# Minibinder mutations against a DUF465 domain-containing protein

The target was a DUF465 domain-containing protein from unclassified Candidatus Omnitrophota.

Target sequence: MFLSELMMAGLKRQHNLLEELIVQLENKTALDGDDNLLYQDRTHRIAKNLKALRKIKDQYAMYLESIAYGD

Starting binder: MFDKEELERLLRRAKRDFNVRLMEFRVNIREVEKEVEEAEDSKDPEIEPAREELRILGNIYNKISKNNGKVFKILLDIIKEEDEEEKDEEKKDD

Computed backbone of the complex, before any changes:
């Protein structure tokens, strides 16, 4: 098995784990909903943390593309 | 296509870049911790939901950080084993 294939498999596994965790956090926010104004500060904190998690996910995707195309 | 040395350099750069992003995520979690600590003496109903949020974020951070470290260690160990196999192959002829 080539090293590049092992690297892609490992990074893809981490990308998929992170995507699953992002969905779990998004679902938590949706269930808590808009029915309580006291949650507006929490919504902003969750959005900031979702943005940070999406940056990590995108970075995995970037390295996967680099390995796949060899540029 | 990358050769072995280029893949190792890419892997080490990726490890460094992910550690930076993980540190940024940890800083965001610490900001939430400060808000909870500052509000701890109040009867604000947001405190318990905020503590649950911290537990979820902390679990996410720990899982990503631990598995990310394992992935990079496994891959770097494979590179080292391939170097050792190359040495053994050269010695095997005589």
């Amino acid at each position: 098995m080539f090293l590049s294939e092992l690297m892609m498999a490992g990074l893809k596994r981490q990308h998929n784990l992170l995507e699953e965790l992002i969905v779990q956090l998004e679902n938590k926010t949706a269930l808590d909903g808009d029915d309580n104004l006291l949650y507006q500060d929490r919504t902003h904190r969750i959005a900031k943390n979702l943005k940070a998690l999406r940056k990590i996910k995108d970075q995995y995707a970037m390295y996967l593309e680099s390995i796949a195309y060899g540029d | 296509m990358f050769d072995k040395e280029e893949l190792e350099r890419l892997l080490r750069r990726a490890k460094r870049d992910f550690n930076v992003r993980l540190m940024e995520f940890r800083v965001n979690i610490r900001e939430v911790e400060k808000e909870v600590e500052e509000a701890e003496d109040s009867k604000d109903p947001e405190i318990e939901p905020a503590r649950e949020e911290l537990r979820i974020l902390g679990n996410i951070y720990n899982k990503i950080s631990k598995n990310n470290g394992k992935v990079f260690k496994i891959l770097l160990d494979i590179i080292k084993e391939e170097d050792e196999e190359e040495k053994d192959e050269e010695k095997k002829d005589d």

All structures were computed rather than measured, as was every verdict on whether a mutation strengthened, weakened or maintained binding.

## A14→G

Scoring A14→G suggested poorer binding. In the binder's first helix, A14 had rested against target Y63; with glycine, the complex could not be modelled reliably. Losing the methyl group may have both removed packing and loosened the helix.

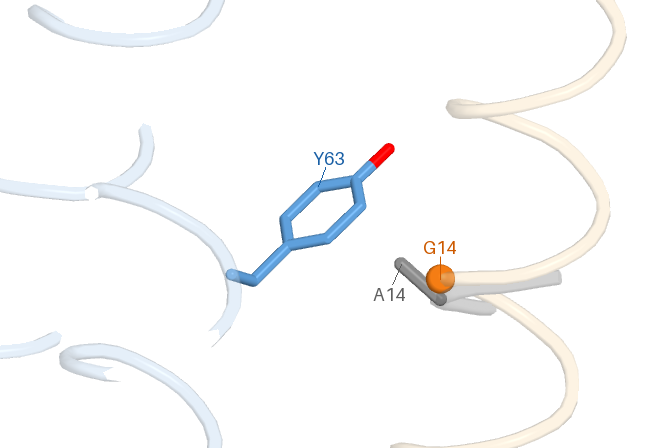
A14→G near target Y63, with the old side chain gray, the new one orange and target residues blue. Here and below, any dashes link polar atoms that lie close in one sampled model; the description keeps to bonds found in a majority of the models.

## L22→V

For the L22→V variant, predicted binding strength persisted. Both side chains only grazed target I56 from the first helix, so shortening the leucine probably cost little. The parent sequence was kept.

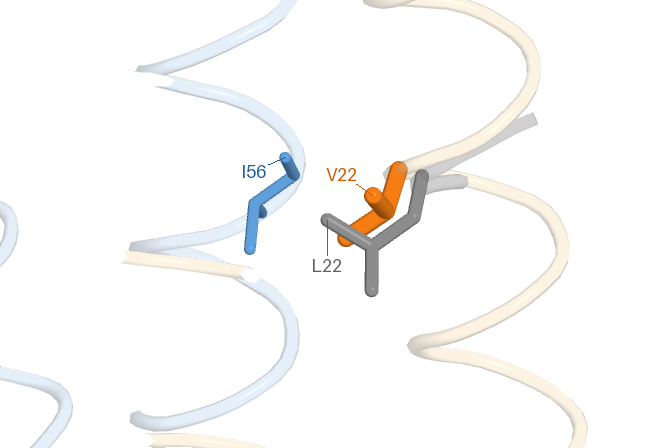
L22→V beside target I56.

## K87→A

The K87→A variant, set against the parent sequence, was predicted to be an equivalent binder. Neither residue at this second-helix position made lasting contact with the target, and the mutation was not retained.

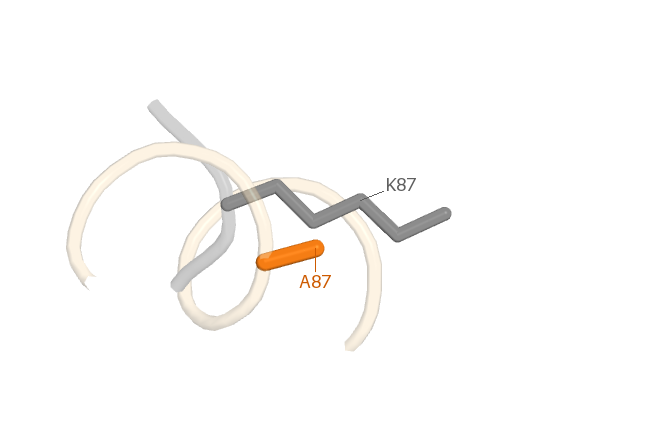
K87→A, with the old binder laid onto the new pose and no target residue close enough to draw.

## N28→D

Scoring N28→D suggested unchanged binding. Aspartate preserved this first-helix position's packing against target K48 and added a salt bridge to it, while binder I78 lost contact with target L6. An exposed ion pair may barely repay the cost of displacing water. The parent sequence stood.

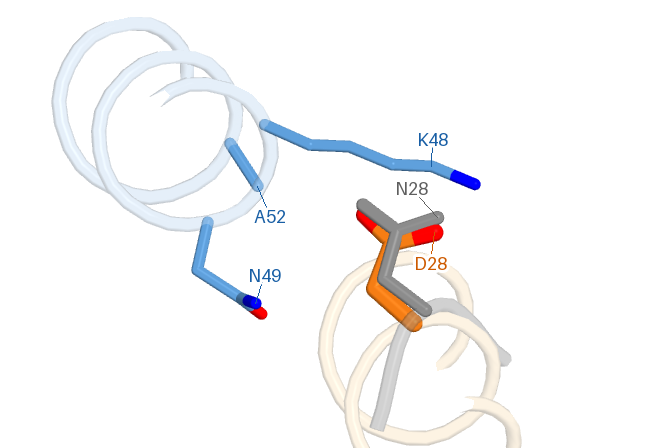
N28→D with target K48, N49 and A52.

## L75→F

For the L75→F variant, predicted binding strength shrank. L75, in the second helix, had nestled against target L6 and M7. The variant gave no dependable binding pose, so a poor fit of the larger, rigid ring was only an inference.

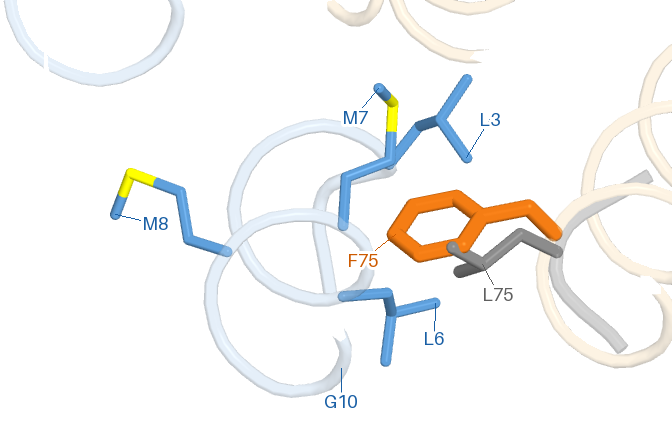
L75→F laid onto the earlier design's pose, with target L3, L6, M7, M8 and G10.

## F18→I

The F18→I variant was predicted to be a much stronger binder than the parent sequence, and replaced it. In the first helix, F18 had spanned target Q59, Y60 and Y63, whereas isoleucine touched only Y60. However, binder R13 and D17 now packed against target Y63, and binder L22 against target I56, although binder F2 left target I67. The smaller hydrophobic side chain plausibly let the surrounding helix sit more snugly.

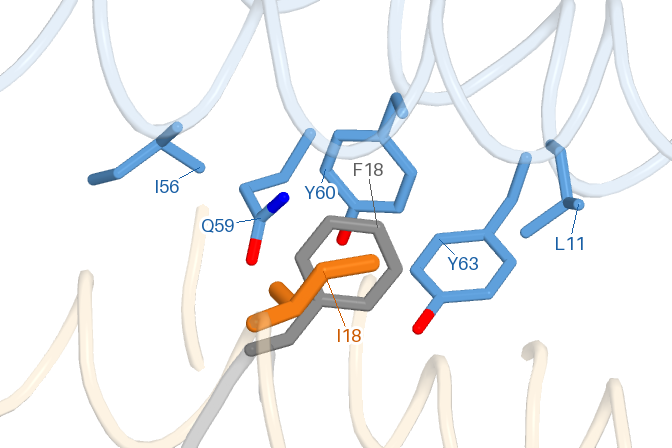
F18→I with target L11, I56, Q59, Y60 and Y63.

## F25→E + D44→E

Scoring F25→E + D44→E suggested far poorer binding. Binder F25 had covered target N49, A52, L53 and I56 from the first helix; glutamate reached only N49. The binder's loop residue 44 lost a marginal contact with target L38, and the salt bridge from binder E53 to target R45 disappeared. Replacing a ring with a charge on a largely nonpolar patch seemed the likelier cause, though neither mutation was tested alone.

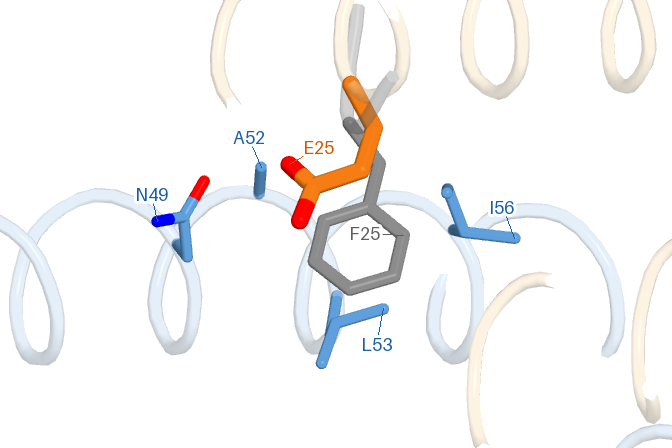
F25→E with target N49, A52, L53 and I56.

## F2→K

For the F2→K variant, predicted binding strength held steady. In the binder's N-terminal loop, F2 had lain against target G70 and D71. Lysine kept G70 without forming a salt bridge to D71, and binder L10 picked up target S66. The ring appeared dispensable, but the parent sequence stayed.

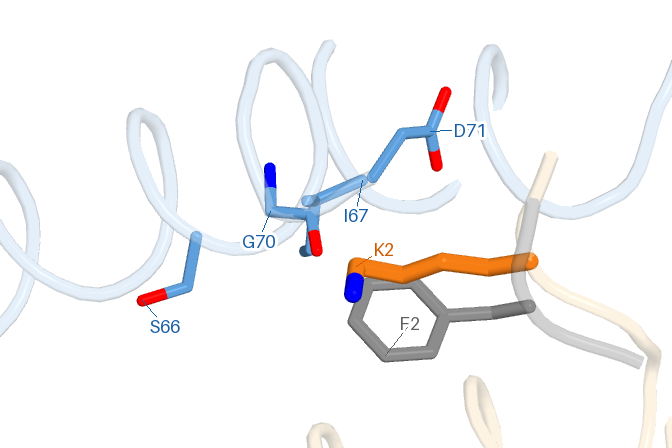
F2→K with target S66, I67, G70 and D71.

## I18→E + D44→E

The I18→E + D44→E variant, set against the parent sequence, was a far weaker binder in the prediction, and no trustworthy pose emerged. Binder I18 had packed against target Y60, while D44 had only brushed target L38. Burying a carboxylate at position 18 was a plausible penalty, but a contribution from D44→E could not be excluded.

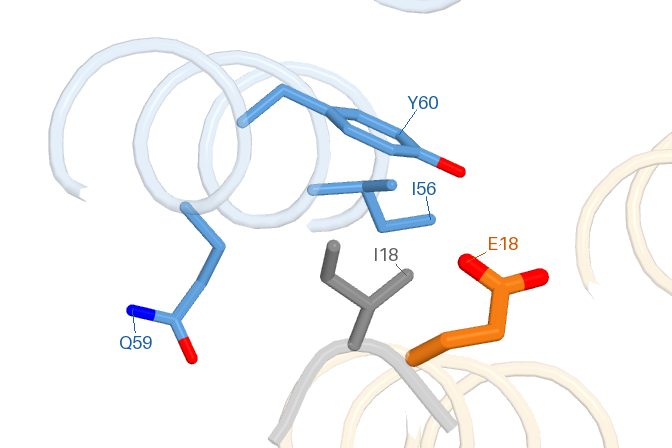
I18→E laid onto the earlier design's pose, with target I56, Q59 and Y60.

## E82→I

Scoring E82→I suggested no real change in binding, and it was not kept. E82, in the second helix, had scarcely reached target L3, and isoleucine found no stable partner. The position probably lay too far out for a hydrophobic group to help.

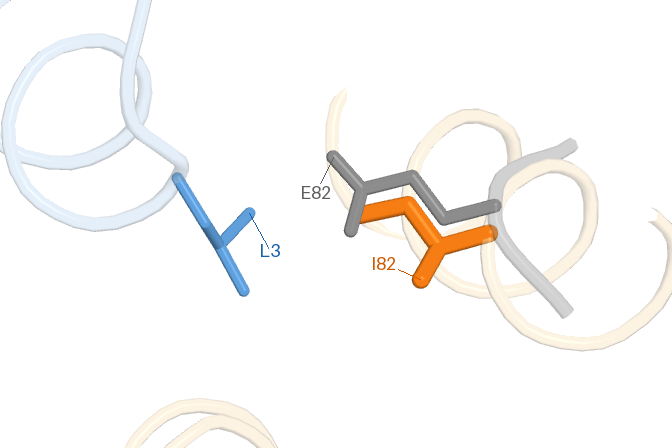
E82→I near target L3.

## I64→W

For the I64→W variant, predicted binding strength fell sharply. From the second helix, I64 had packed against target L18 and L21. Tryptophan gave up L21, reached target I56 and Y60, and hydrogen-bonded to Y60. Meanwhile, binder L22 and F25 both lost target I56, and F25 also lost target A52. The bulky indole apparently displaced its neighbours, a cost that neither its own contacts nor a new salt bridge from binder E52 to target K28 offset.

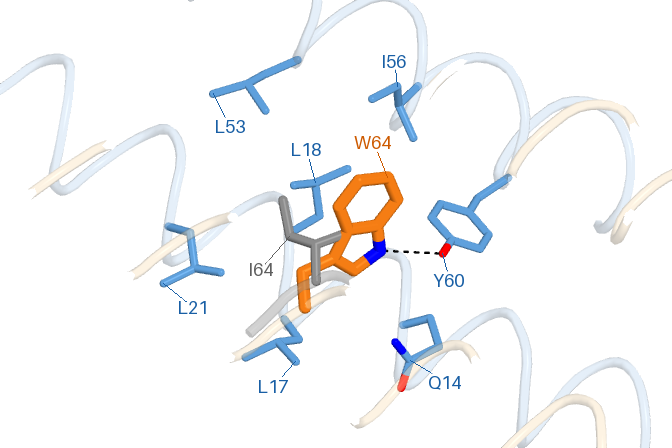
I64→W with target Q14, L17, L18, L21, L53, I56 and Y60.

## L22→V + I64→L

The L22→V + I64→L variant was predicted to bind about as well as the parent sequence, which was retained. Binder V22 maintained contact with target I56, while L64 kept target L18 and exchanged target L21 for I56. Binder F25 lost target I56, and binder F72 gained target Y60. These modest aliphatic swaps seemed to redistribute packing without improving it.

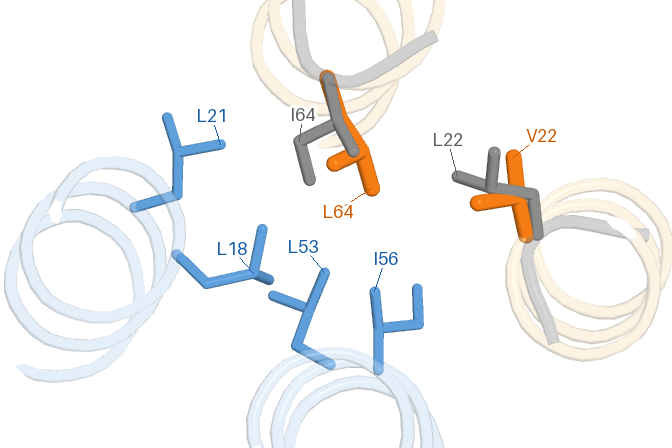
L22→V + I64→L with target L18, L21, L53 and I56.

## R21→S

Scoring R21→S suggested similar binding, leaving the parent sequence in place. In the first helix, R21 had lain along target I56 and Q59. Serine still touched I56 and hydrogen-bonded to Q59. Binder E24 gained a salt bridge to target K55, while binder F25 lost target I56, so gains and losses may have cancelled.

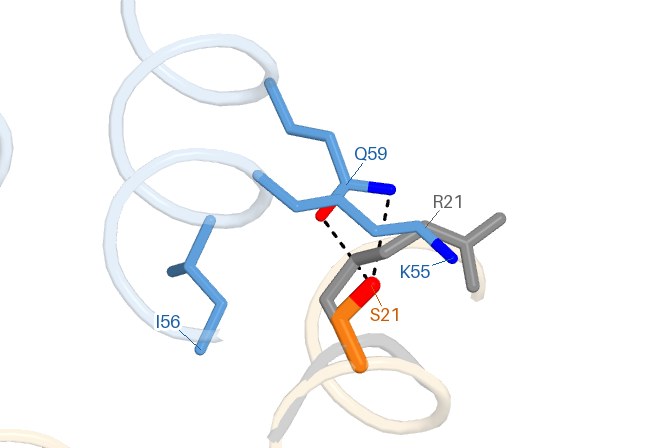
R21→S with target K55, I56 and Q59.

## I56→L + I74→E

For the I56→L + I74→E variant, predicted binding strength grew, and it became the parent sequence. Both positions lay in the second helix. Binder I56 had touched only target K28; leucine also reached target Q24 and L25, and neighbouring binder L57 gained target L25. Binder I74 had lacked a consistent partner, whereas glutamate formed a salt bridge with target R13. Broader packing, charge pairing or both could have been responsible.

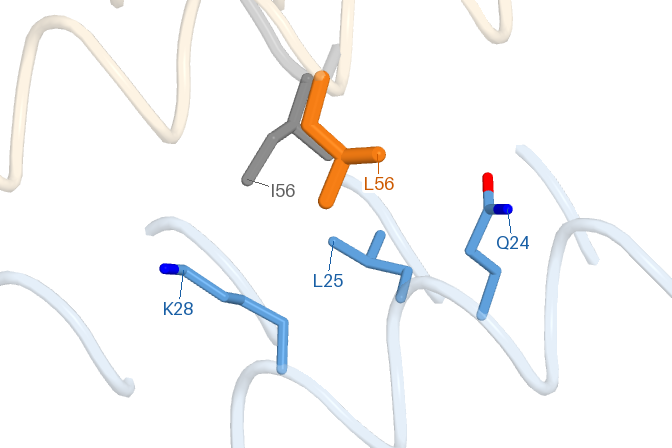
I56→L with target Q24, L25 and K28.

## I18→T + L75→F

The I18→T + L75→F variant, set against the parent sequence, was computed to be a far weaker binder. Binder T18 still met target Y60, and F75 still met target L6 and M7, so their contact partners did not explain the drop. Elsewhere, binder F25 lost target I56, and binder R21 came close to the like-charged target K55. L75→F had already fared poorly alone, leaving the cost of the smaller, more polar threonine uncertain.

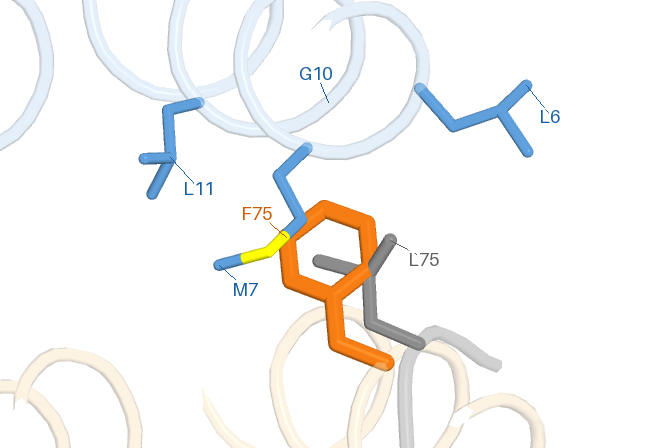
L75→F with target L6, M7, G10 and L11.

## A50→V

Scoring A50→V suggested unaltered binding. Binder A50, in the second helix, had made no regular contact, while valine reached target Y39. This peripheral packing was perhaps too small to matter, and the mutation was not carried forward.

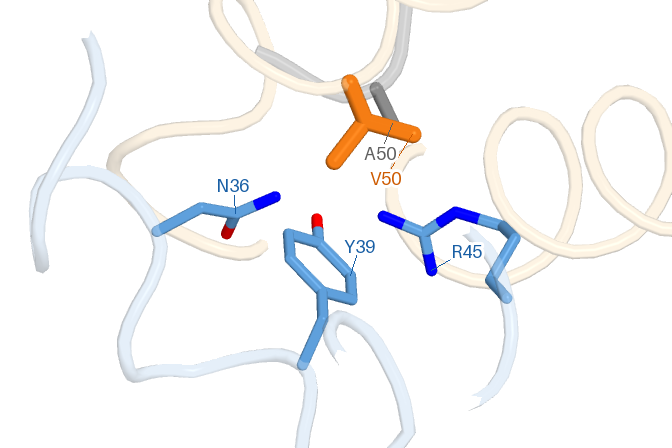
A50→V with target N36, Y39 and R45.

## L10→I + N68→F

For the L10→I + N68→F variant, predicted binding strength persisted, and the parent sequence stayed. In the first helix, isoleucine kept leucine's contacts with target Y63 and I67. In the second, phenylalanine gave up N68's hydrogen bond to target Y60 and only skimmed target Q14 and Y60. That bond appeared nonessential, at least in this combination.

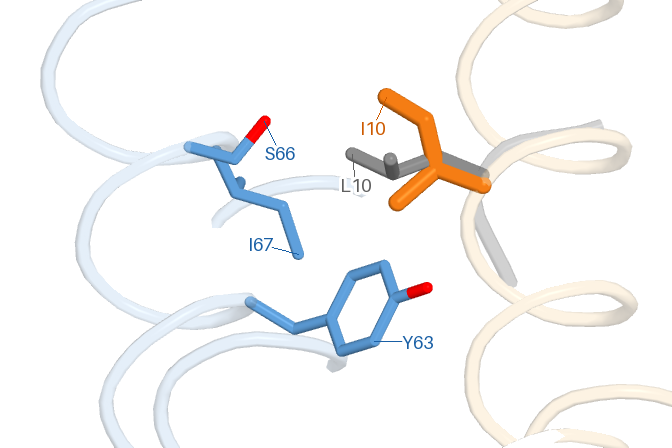
L10→I with target Y63, S66 and I67.

## The resulting design

The best design carried F18→I + I56→L + I74→E. It had a confidently modelled interface and was predicted to bind far better than the starting binder.

Final binder: MFDKEELERLLRRAKRDINVRLMEFRVNIREVEKEVEEAEDSKDPEIEPAREELRLLGNIYNKISKNNGKVFKELLDIIKEEDEEEKDEEKKDD

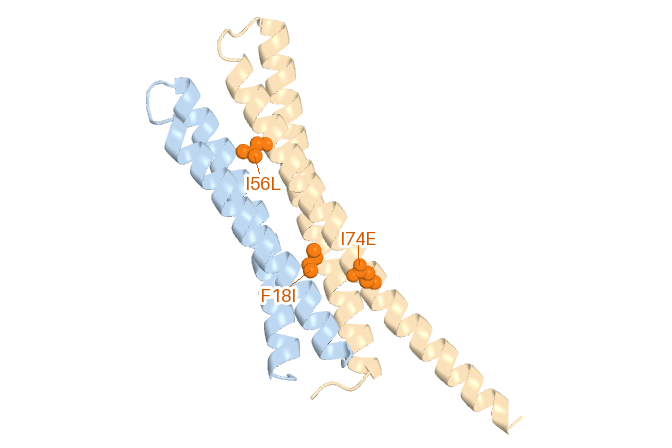
The whole final complex, with the target pale blue, the binder pale orange and side chains that differ from the start as orange spheres.

## What the predictions favored

The predictions favored closely fitted hydrophobic side chains along both binder helices. On the first, these were alanine at 14 against target Y63, isoleucine at 18 against target Y60, and phenylalanine at 25 over target A52, L53 and I56. On the second, they were isoleucine or leucine at 64 against target L18, and leucine at 75 against target L6 and M7. Binder L7, L11, L57, I60, V71 and I79 extended this packing but were never varied.

Leucine at binder position 56, against target Q24, L25 and K28, and glutamate at 74, opposite target R13, were favored as a pair. Binder E31, E35 and E53 also met the target's basic K48 and R45, although adding another salt bridge from binder position 28 brought no predicted gain. Binder positions 2, 21, 22, 50, 82 and 87 tolerated the substitutions tried without benefiting.

The predictions argued against glycine at binder position 14 and against aromatic bulk at 18, 64 or 75, even where a ring touched more of the target. Glutamate at 18 or 25 and threonine at 18 also looked best avoided, though each was tested only alongside another mutation.